# Reading an Antibody Interface on a Small Bacterial Domain

The target is a DUF2158 domain-containing protein from Noviherbaspirillum. The binder, an antibody Fv, covers a patch made of helix, strand and loop. Small residues let side chains come close to the helical surface, an exposed tyrosine stands among them, and acidic groups lie on the helix and at the chain's end. Strand residues add an aromatic area to one side.

Target sequence: MASVITHHSVRIVTLEPGDTVATQGLPGDIILEDIGRGWITHFIDEDGTVESYEDPFDTYNKALGSAKAAAEYQASGE

Starting binder, heavy chain (HC) then light chain (LC): VH: EVQLQQSGAELVRPGASVKLSCTASGFSSSSRGQHWVKQRPEQGLEWIGRIDLRDGETRYAPKFQDKATITADTSSNTAYLQLSSLTSEDTAVYYCTRYELENFIIDVYWGQGTTLTVSS VL: DIQMTQTTSSLSASLGDRVTISCRASQDISNRLNWYQQKPDGTVKLLIYYALLLASGVPSRFSGSGSGTDYSLTISNLEQEDIATYFCQQYSSLPRTFGGGTKLEIK

Structure prediction before any mutation:
């Protein structure tokens, strides 16, 4: 069961074991996935295309911070 | 390659105006904010203001509200800082900066700086 | 305006050392804090954004920490090229403001 927060009108979705981007993601979402050796991020654009950053963060807090910073950038352009 | 290239050093007299430029290359179309920063040795770094390149909206620090005018020409990827009614207090190095988001990583690029000297 | 205070204006350390540079905000800035490096030639680059995150191309020996009003930059395994002045900057509210800087020297 994925957890979801909303930050600056962007959903940030944290996958749980058994969740996939395909089952949990909506257009506009930033998705955080634990791949065992760290946390990677995915972005789903308005047409459903998934773009991924596969260089993992070593902690969840860093991955979540990256998603929050990206959401803030999208909102402000900065 | 992503970079900001600033105009050359300026030597101007008190009371004049000057227009400094900052030309961007390699930034994504989603990059919108371009900022200006003043540096003097004893006063450190001061944020002057920024322009939103999407719609031209500007924001200024209160102390620069009546000193600085920030503009941009998006067709040439160039932003400008105009400083009016120059005094010795305006002698400084001026930097332009710009945010970029790529692969979920934010970066802030800085130009090389432009030295302005206000002298009679 | 949010005041940013770096109480240490200069710091002297040896190659290989670990140094920590502090930055305090006059009110909560909720991790909206960048760390910049300014080399002696005036070149400036971003090291840390959002208090914790490495900017692109920054070595992992740099790290950021803190929350609320208290933040730190840590440089591990100090190298000659780390001779610079380090500035924090908040972007929680306008005007954006900088700390006074901490000059790092190698003894």
């Amino acid at each position: 069961m994925a957890s979801v927060i909303t930050h600056h009108s962007v959903r940030i979705v944290t996958l749980e074991p058994g969740d996939t981007v395909a089952t949990q993601g909506l257009p506009g979402d930033i998705i955080l996935e634990d791949i065992g050796r760290g946390w990677i991020t995915h972005f789903i654009d308005e047409d459903g295309t998934v773009e991924s950053y596969e260089d993992p963060f070593d902690t969840y807090n860093k991955a979540l911070g990256s998603a929050k910073a990206a959401a803030e950038y999208q909102a402000s352009g900065e | 390659e992503v970079q900001l290239q600033q105009s050359g050093a300026e030597l101007v007299r008190p009371g004049a105006s000057v227009k400094l430029s900052c030309t961007a290359s390699g930034f994504s179309s989603s990059s919108r904010g371009q900022h200006w920063v003043k540096q003097r040795p004893e006063q450190g770094l001061e944020w002057i203001g920024r322009i939103d390149l999407r719609d031209g909206e500007t924001r200024y620090a209160p102390k620069f509200q009546d000193k600085a005018t920030i503009t941009a020409d998006t067709s040439s990827n160039t932003a400008y800082l105009q400083l009016s009614s120059l005094t010795s207090e305006d002698t400084a190095v001026y930097y332009c900066t710009r945010y970029e988001l790529e692969n979920f990583i934010i970066d802030v690029y800085w130009g090389q700086g432009t030295t302005l000297t206000v002298s009679s | 305006d949010i005041q940013m205070t770096q109480t240490t204006s200069s710091l002297s350390a040896s190659l290989g050392d670990r140094v920590t540079i502090s930055c305090r905000a006059s009110q909560d800035i909720s991790n909206r804090l960048n760390w910049y490096q300014q080399k002696p030639d005036g070149t400036v680059k971003l090291l840390i954004y959002y208090a914790l995150l490495l900017a692109s191309g920054v070595p992992s020996r740099f790290s950021g920490s803190g929350s609320g009003t208290d933040y730190s930059l840590t440089i591990s395994n100090l190298e000659q090229e780390d001779i610079a002045t380090y500035f924090c900057q908040q972007y929680s509210s306008l005007p954006r403001t900088f700390g006074g800087g901490t000059k790092l020297e190698i003894k």

Binder residues carry the prefix HC or LC and are numbered sequentially along each chain; residues without a prefix belong to the target. All structures and binding effects described here are model predictions, not experimental findings.

In the starting model, HC CDR3 lays L101 on A70 and Y73, and F104 on T41, H42, F43 and Y53. HC R50 and LC R96 form salt bridges with E78, and LC R32 forms one with E72. LC Y50 and L53 cover the helix around G65. Each change below is made to the baseline, meaning the best design so far, which moves only when a variant is predicted to bind more tightly.

## LC L53->D

L53 sits in CDR-L2, where its apolar side chain packs against K62, G65 and S66. The change puts a negatively charged aspartate there.

With L53->D introduced, the predicted affinity of the binder for the target falls steeply, and the baseline stays as it is. The model gives no trustworthy placement for D53, so its new contacts cannot be read. A likely reason is that a small charged group cannot replace leucine's apolar packing.

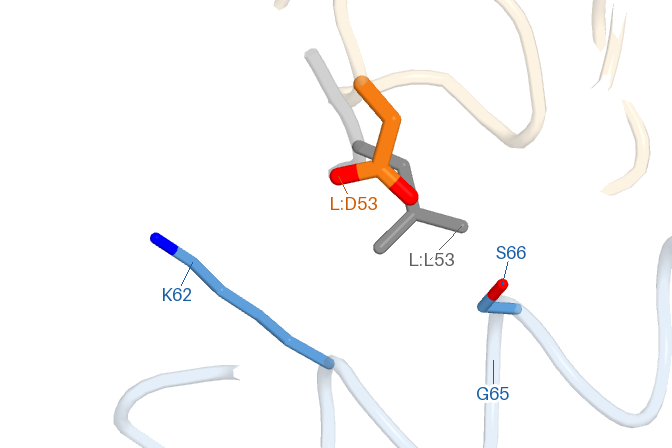
Close-up of LC L53->D with target residues K62, G65 and S66 in blue, the old side chain in gray and the new one in orange. These views use one predicted model apiece and draw its polar contacts as dashes; the text counts only contacts that most of the models share.

## LC R32->L

R32, in CDR-L1, forms a salt bridge with E72 on the target helix. Leucine is shorter and carries no charge.

Computed for R32->L: weaker binding to the target, so the baseline is kept. L32 makes only slight contact with H7. Farther away, HC H35 loses its hydrogen bond to E78, HC R50 its salt bridge with the same residue, and HC I105 its packing on Y53, while HC F104 gains A70. Leucine probably suits this spot poorably because it sets an apolar side chain beside a charged one.

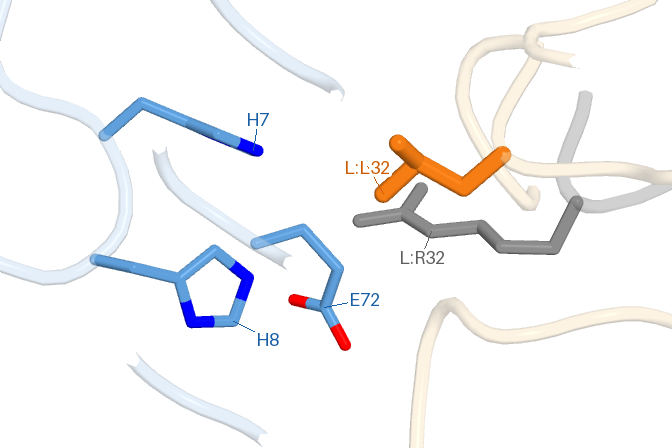
Close-up of LC R32->L with target residues H7, H8 and E72.

## LC R32->K

The same arginine, still paired with E72 in the baseline, is now replaced by lysine, which keeps the positive charge in a different head group.

The predicted consequence of R32->K is preserved binding, about level with the baseline, which does not change. K32 only grazes H8 and E72, and the salt bridge is no longer seen. LC Y50 also loses its hydrogen bond to E72, and HC I106 its packing on A69. In exchange, HC R32 packs on S76, while HC E100 and the backbone of HC L101 hydrogen-bond to Y73. Keeping a positive charge near E72 may help to limit the cost.

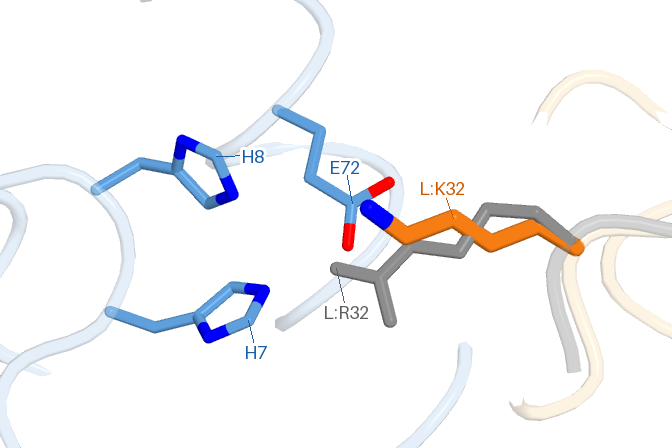
Close-up of LC R32->K with target residues H7, H8 and E72.

## HC E100->N

E100 lies in CDR-H3 and touches Y73 only lightly. Asparagine is a little smaller and uncharged.

The E100->N variant is expected to show binding on par with the baseline, which stays in place. N100 has no lasting contact with the target. Nearby, HC Y99 gains packing on Y73 while HC L101 loses its packing on A70. Since E100 contributes little contact to begin with, there is probably little to lose by replacing it.

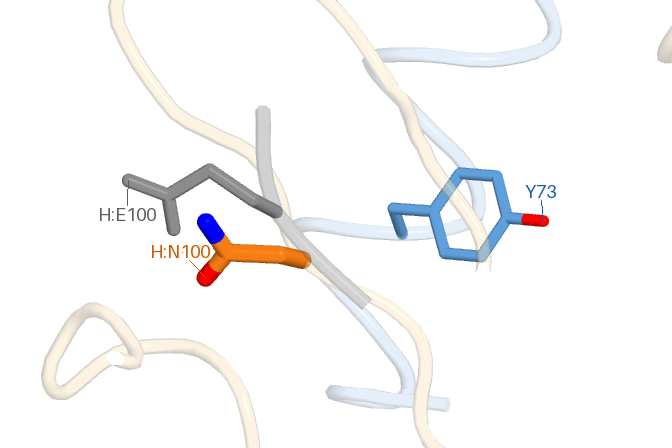
Close-up of HC E100->N with target residue Y73.

## LC Y50->H

Y50, in CDR-L2, spreads over G65, K68, A69 and E72, and also hydrogen-bonds to E72. Histidine keeps an aromatic ring, but a smaller one.

Predicted affinity for the target following Y50->H, with the baseline as reference, decreases, and the tyrosine remains. H50 still packs on G65 and A69, but its contacts with K68 and E72 are gone, including the hydrogen bond. HC Y99 gains packing on Y73. The smaller ring probably covers too little of the helix.

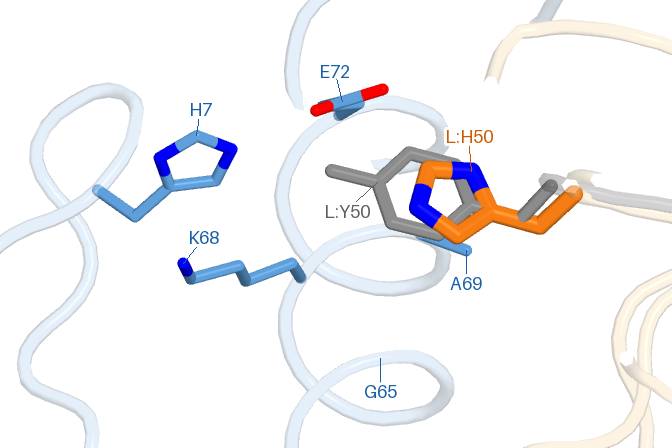
Close-up of LC Y50->H with target residues H7, G65, K68, A69 and E72.

## HC R50->E

R50, in CDR-H2, forms a salt bridge with E78 near the end of the target chain. Glutamate reverses its charge.

Applied to this binder, R50->E is predicted to be neutral for binding the target, and the baseline is unchanged. E50 now places a negative charge close to that of E78, and HC H35 loses its hydrogen bond to the same residue. Both changes would be expected to cost affinity, so the contacts do not explain this result.

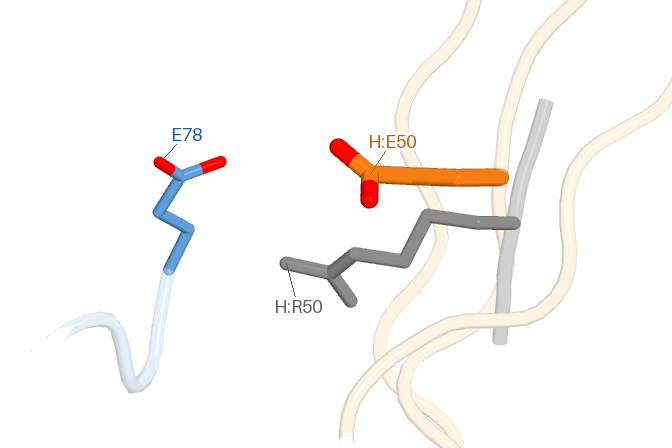
Close-up of HC R50->E with target residue E78.

## LC R32->S

The baseline still has R32 bridged to E72. Serine is small, polar and uncharged, too short to span the same distance.

With R32->S introduced, the predicted affinity of the binder for the target rises, and this variant becomes the baseline. S32 itself has no lasting contact with the target. Elsewhere, HC R32 packs on S76, HC E100 hydrogen-bonds to Y73 and HC F104 reaches A70. Against these gains, HC I105 loses Y53, while HC I106 and LC Y50 both lose A69. The new heavy-chain contacts may outweigh the lost salt bridge, but the mixed picture does not settle the matter.

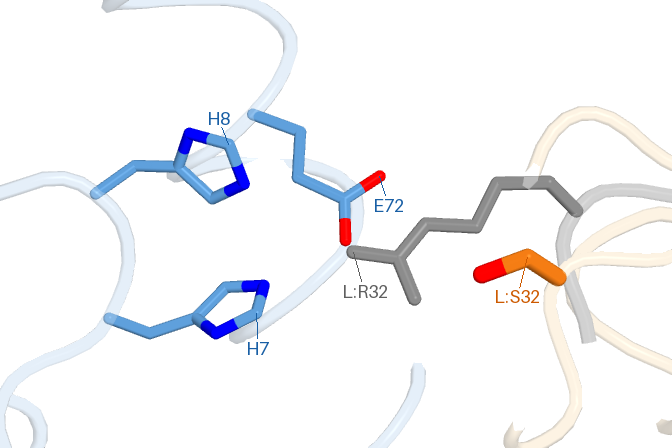
Close-up of LC R32->S with target residues H7, H8 and E72.

## HC I105->Q, HC I106->E and LC Y49->F

In the new baseline, CDR-H3 residue I105 touches Y53 lightly and its neighbor I106 packs on Y73. LC Y49, a framework residue, packs on A69. The three changes make the first position polar and the second negatively charged, and remove a hydroxyl from the third.

Computed for the three together: far weaker binding to the target, so none is kept. None of the new side chains can be placed with confidence. Loss of apolar surface at the two isoleucines is a plausible cause, but this variant cannot divide the blame among its changes.

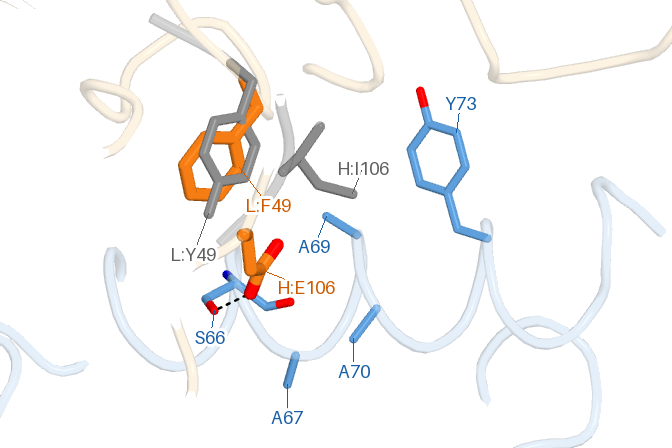
Close-up of HC I106->E and LC Y49->F with target residues S66, A67, A69, A70 and Y73.

## HC F104->K

F104, in CDR-H3, packs on T41, F43, Y53 and A70, and its backbone hydrogen-bonds to S66. Lysine replaces the aromatic ring with a flexible, positively charged chain.

The predicted consequence of F104->K is severely weakened binding, and the baseline keeps its phenylalanine. K104 forms a salt bridge with E51 and packs on F43, E51 and Y53, but contact with T41, A70 and S66 is gone. HC S31 and H35 also lose their hydrogen bonds to Y73 and E78. One new salt bridge probably does not repay the loss of aromatic packing.

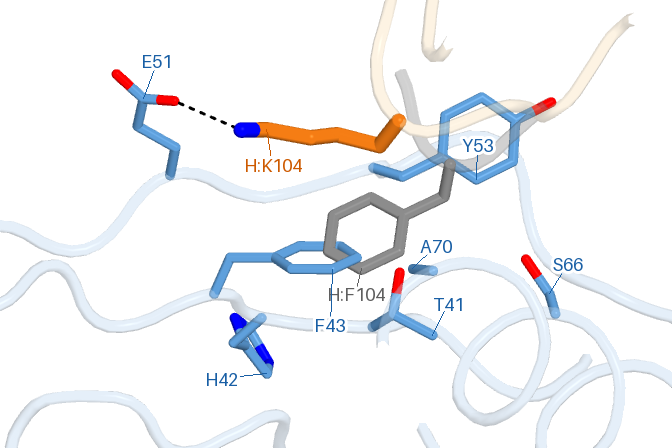
Close-up of HC F104->K with target residues T41, H42, F43, E51, Y53, S66 and A70.

## HC L101->Y

L101, also in CDR-H3, packs on A70 and Y73. Tyrosine is larger and aromatic, and carries a hydroxyl.

The L101->Y variant is predicted to show stronger binding than the baseline, and it takes over that role. Y101 packs on the same two residues. Meanwhile HC N103 loses Y53, and HC F104 loses both its packing on T41 and its backbone hydrogen bond to S66. The broader aromatic side chain may make better use of the surface around Y73, although the list of contacts alone does not show a gain.

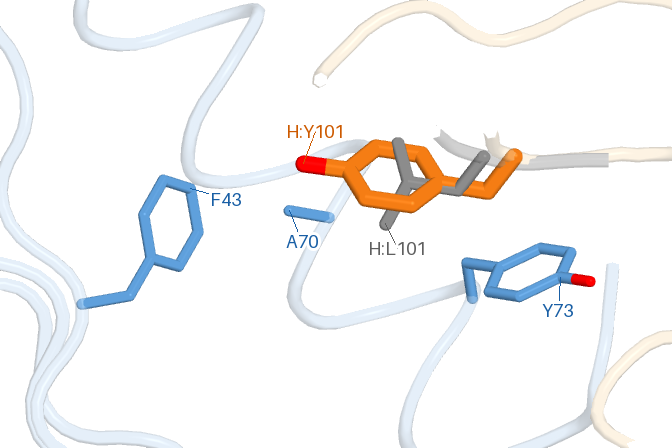
Close-up of HC L101->Y with target residues F43, A70 and Y73.

## HC Y99->E

Y99, at the start of the CDR-H3 contact region, packs on E78. Glutamate removes the ring and adds a negative charge.

Predicted affinity for the target following Y99->E, with the baseline as reference, decreases greatly, and the change is dropped. E99 has no lasting contact with the target. HC S30 loses its hydrogen bond and packing on Y73, and the backbone of HC S31 loses its hydrogen bond there too; HC I106 gains A69. Like charges repel, which probably makes glutamate a poor neighbor for E78.

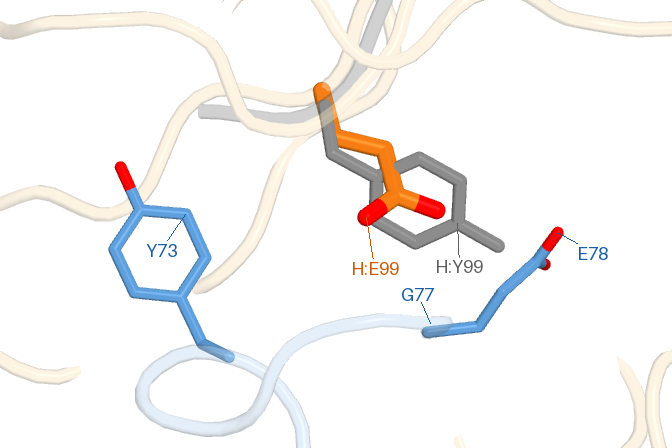
Close-up of HC Y99->E with target residues Y73, G77 and E78.

## HC S30->D, HC R32->S and HC G33->A

These three residues share CDR-H1. S30 hydrogen-bonds to and packs on Y73; R32 packs on S76 and G77 and forms a backbone-to-backbone hydrogen bond with G77; G33 lightly touches G77 and E78. The changes add a negative charge, shorten a long side chain and add a methyl group.

Applied together, they are predicted to be detrimental to binding the target, and the baseline stands. D30 still packs on Y73 but without the hydrogen bond. S32 keeps the backbone link to G77 and its side chain bonds to the backbone of S76, but its packing is lost. A33 packs on E78. The shorter side chain at 32 may leave surface uncovered, though the separate effects remain unknown.

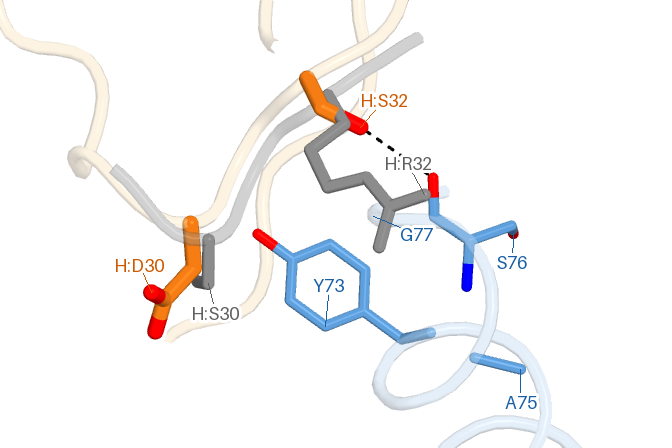
Close-up of HC S30->D and HC R32->S with target residues Y73, A75, S76 and G77.

## HC E100->R, LC N31->D and LC S32->R

In the baseline, HC E100 hydrogen-bonds to Y73, while LC N31 and S32 have no lasting target contact. The changes reverse the charge at HC 100, add a negative charge at LC 31 and put arginine back at LC 32.

With these three changes introduced, the predicted affinity of the binder for the target rises, and all three join the baseline. LC R32 again forms a salt bridge with E72, and LC Y50 regains its packing on A69 and its hydrogen bond to E72. HC R100 and LC D31 make no lasting contact. HC I106 trades Y73 for A69, HC R32 loses S76 and HC R50 loses its salt bridge with E78. The opposite charges of LC R32 and E72 may contribute, but the gain belongs to the set.

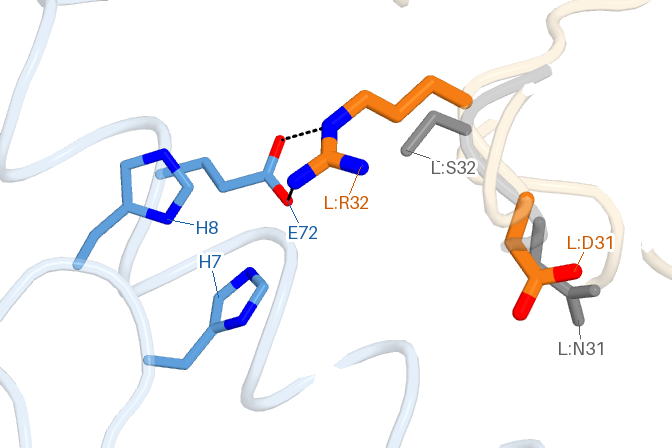
Close-up of LC S32->R and LC N31->D with target residues H7, H8 and E72.

## HC S31->R, HC Y99->F and LC R96->W

The backbone of HC S31 hydrogen-bonds to Y73, HC Y99 packs on E78, and LC R96, in CDR-L3, forms a salt bridge with E78. The variant brings in a long charged side chain, a ring without its hydroxyl and a large uncharged aromatic.

Computed for this combination: far weaker binding to the target, so the baseline is retained. HC R31 has no lasting contact, HC F99 only brushes Y73, and LC W96 only brushes E78. HC S30 loses its contacts with Y73, and HC R32 loses its backbone bond to G77 but packs on Y73. Losing the positive charge opposite E78 is one likely cost, not separable from the others.

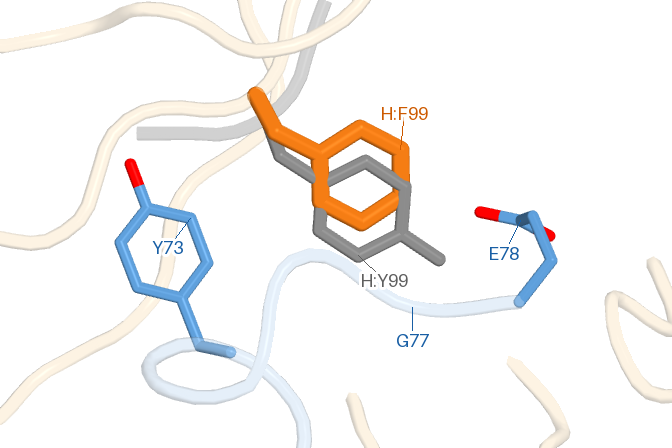
Close-up of HC Y99->F with target residues Y73, G77 and E78.

## LC Y49->F

Y49 packs on A69 from the light-chain framework. This time its change to phenylalanine, which removes only the hydroxyl, is made alone.

The predicted consequence of Y49->F is weakened binding, and the tyrosine stays. F49 still packs on A69. HC N103 gains Y53, and HC F104 gains I30 and T41 while losing S52. The contacts do not explain the drop; the missing polar hydroxyl may matter in a way they do not show.

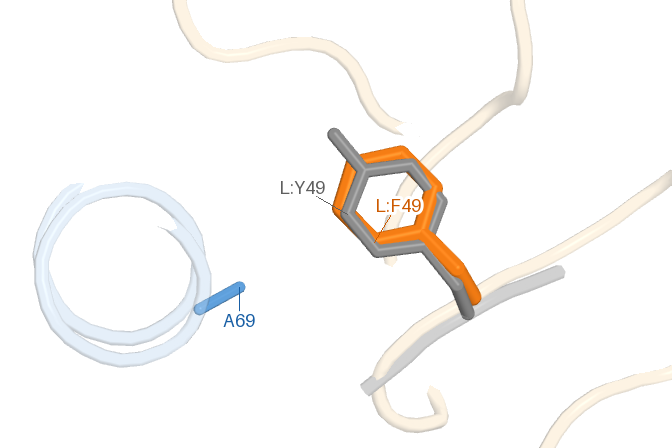
Close-up of LC Y49->F with target residue A69.

## The resulting binder

The best design is the baseline that carries HC R100, HC Y101 and LC D31, with LC 32 back to its original arginine. Its predicted binding is far stronger than that of the starting binder, and its interface is modelled with confidence.

Final binder, heavy chain then light chain: VH: EVQLQQSGAELVRPGASVKLSCTASGFSSSSRGQHWVKQRPEQGLEWIGRIDLRDGETRYAPKFQDKATITADTSSNTAYLQLSSLTSEDTAVYYCTRYRYENFIIDVYWGQGTTLTVSS VL: DIQMTQTTSSLSASLGDRVTISCRASQDISDRLNWYQQKPDGTVKLLIYYALLLASGVPSRFSGSGSGTDYSLTISNLEQEDIATYFCQQYSSLPRTFGGGTKLEIK

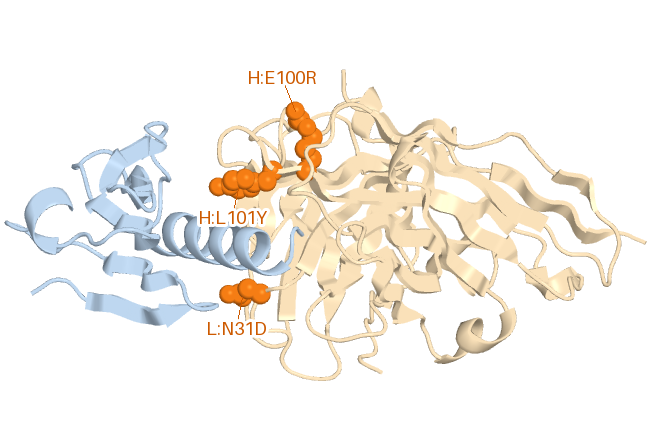
The whole final complex, with the target in pale blue, the binder in pale orange and the side chains that differ from the start as orange spheres.

## What this target wants from a binder

The predictions favor aromatic and apolar side chains over the helix and strands. At HC 104, phenylalanine serves the area around F43 and Y53 far better than lysine, even when lysine gains a salt bridge. At HC 101, tyrosine is preferred to leucine against A70 and Y73. LC 53 wants an apolar side chain near K62, G65 and S66, not aspartate. LC 50 favors tyrosine over histidine, and LC 49 favors tyrosine over phenylalanine.

Around E78, the predictions warn against glutamate at HC 99, yet HC 50 tolerates it, so charge rules need checking position by position. LC R96 offers E78 a fitting positive charge, but its replacement was tested only alongside other changes. The same doubt covers HC 30 to 33, where the small serines serve Y73, and HC 105 and 106, where polar replacements fared badly as part of a set.

LC 32 disfavors leucine, while lysine matches arginine. Serine improves on arginine in one background, and arginine returns within a favorable trio in another, so the choice depends on its surroundings. HC 100 appears tolerant, and the separate value of its arginine, like that of LC D31, remains open. The course the predictions favor is to keep the aromatic and apolar core, match the target's acidic groups with positive charge where contact is modelled, and avoid placing charge where packing does the work.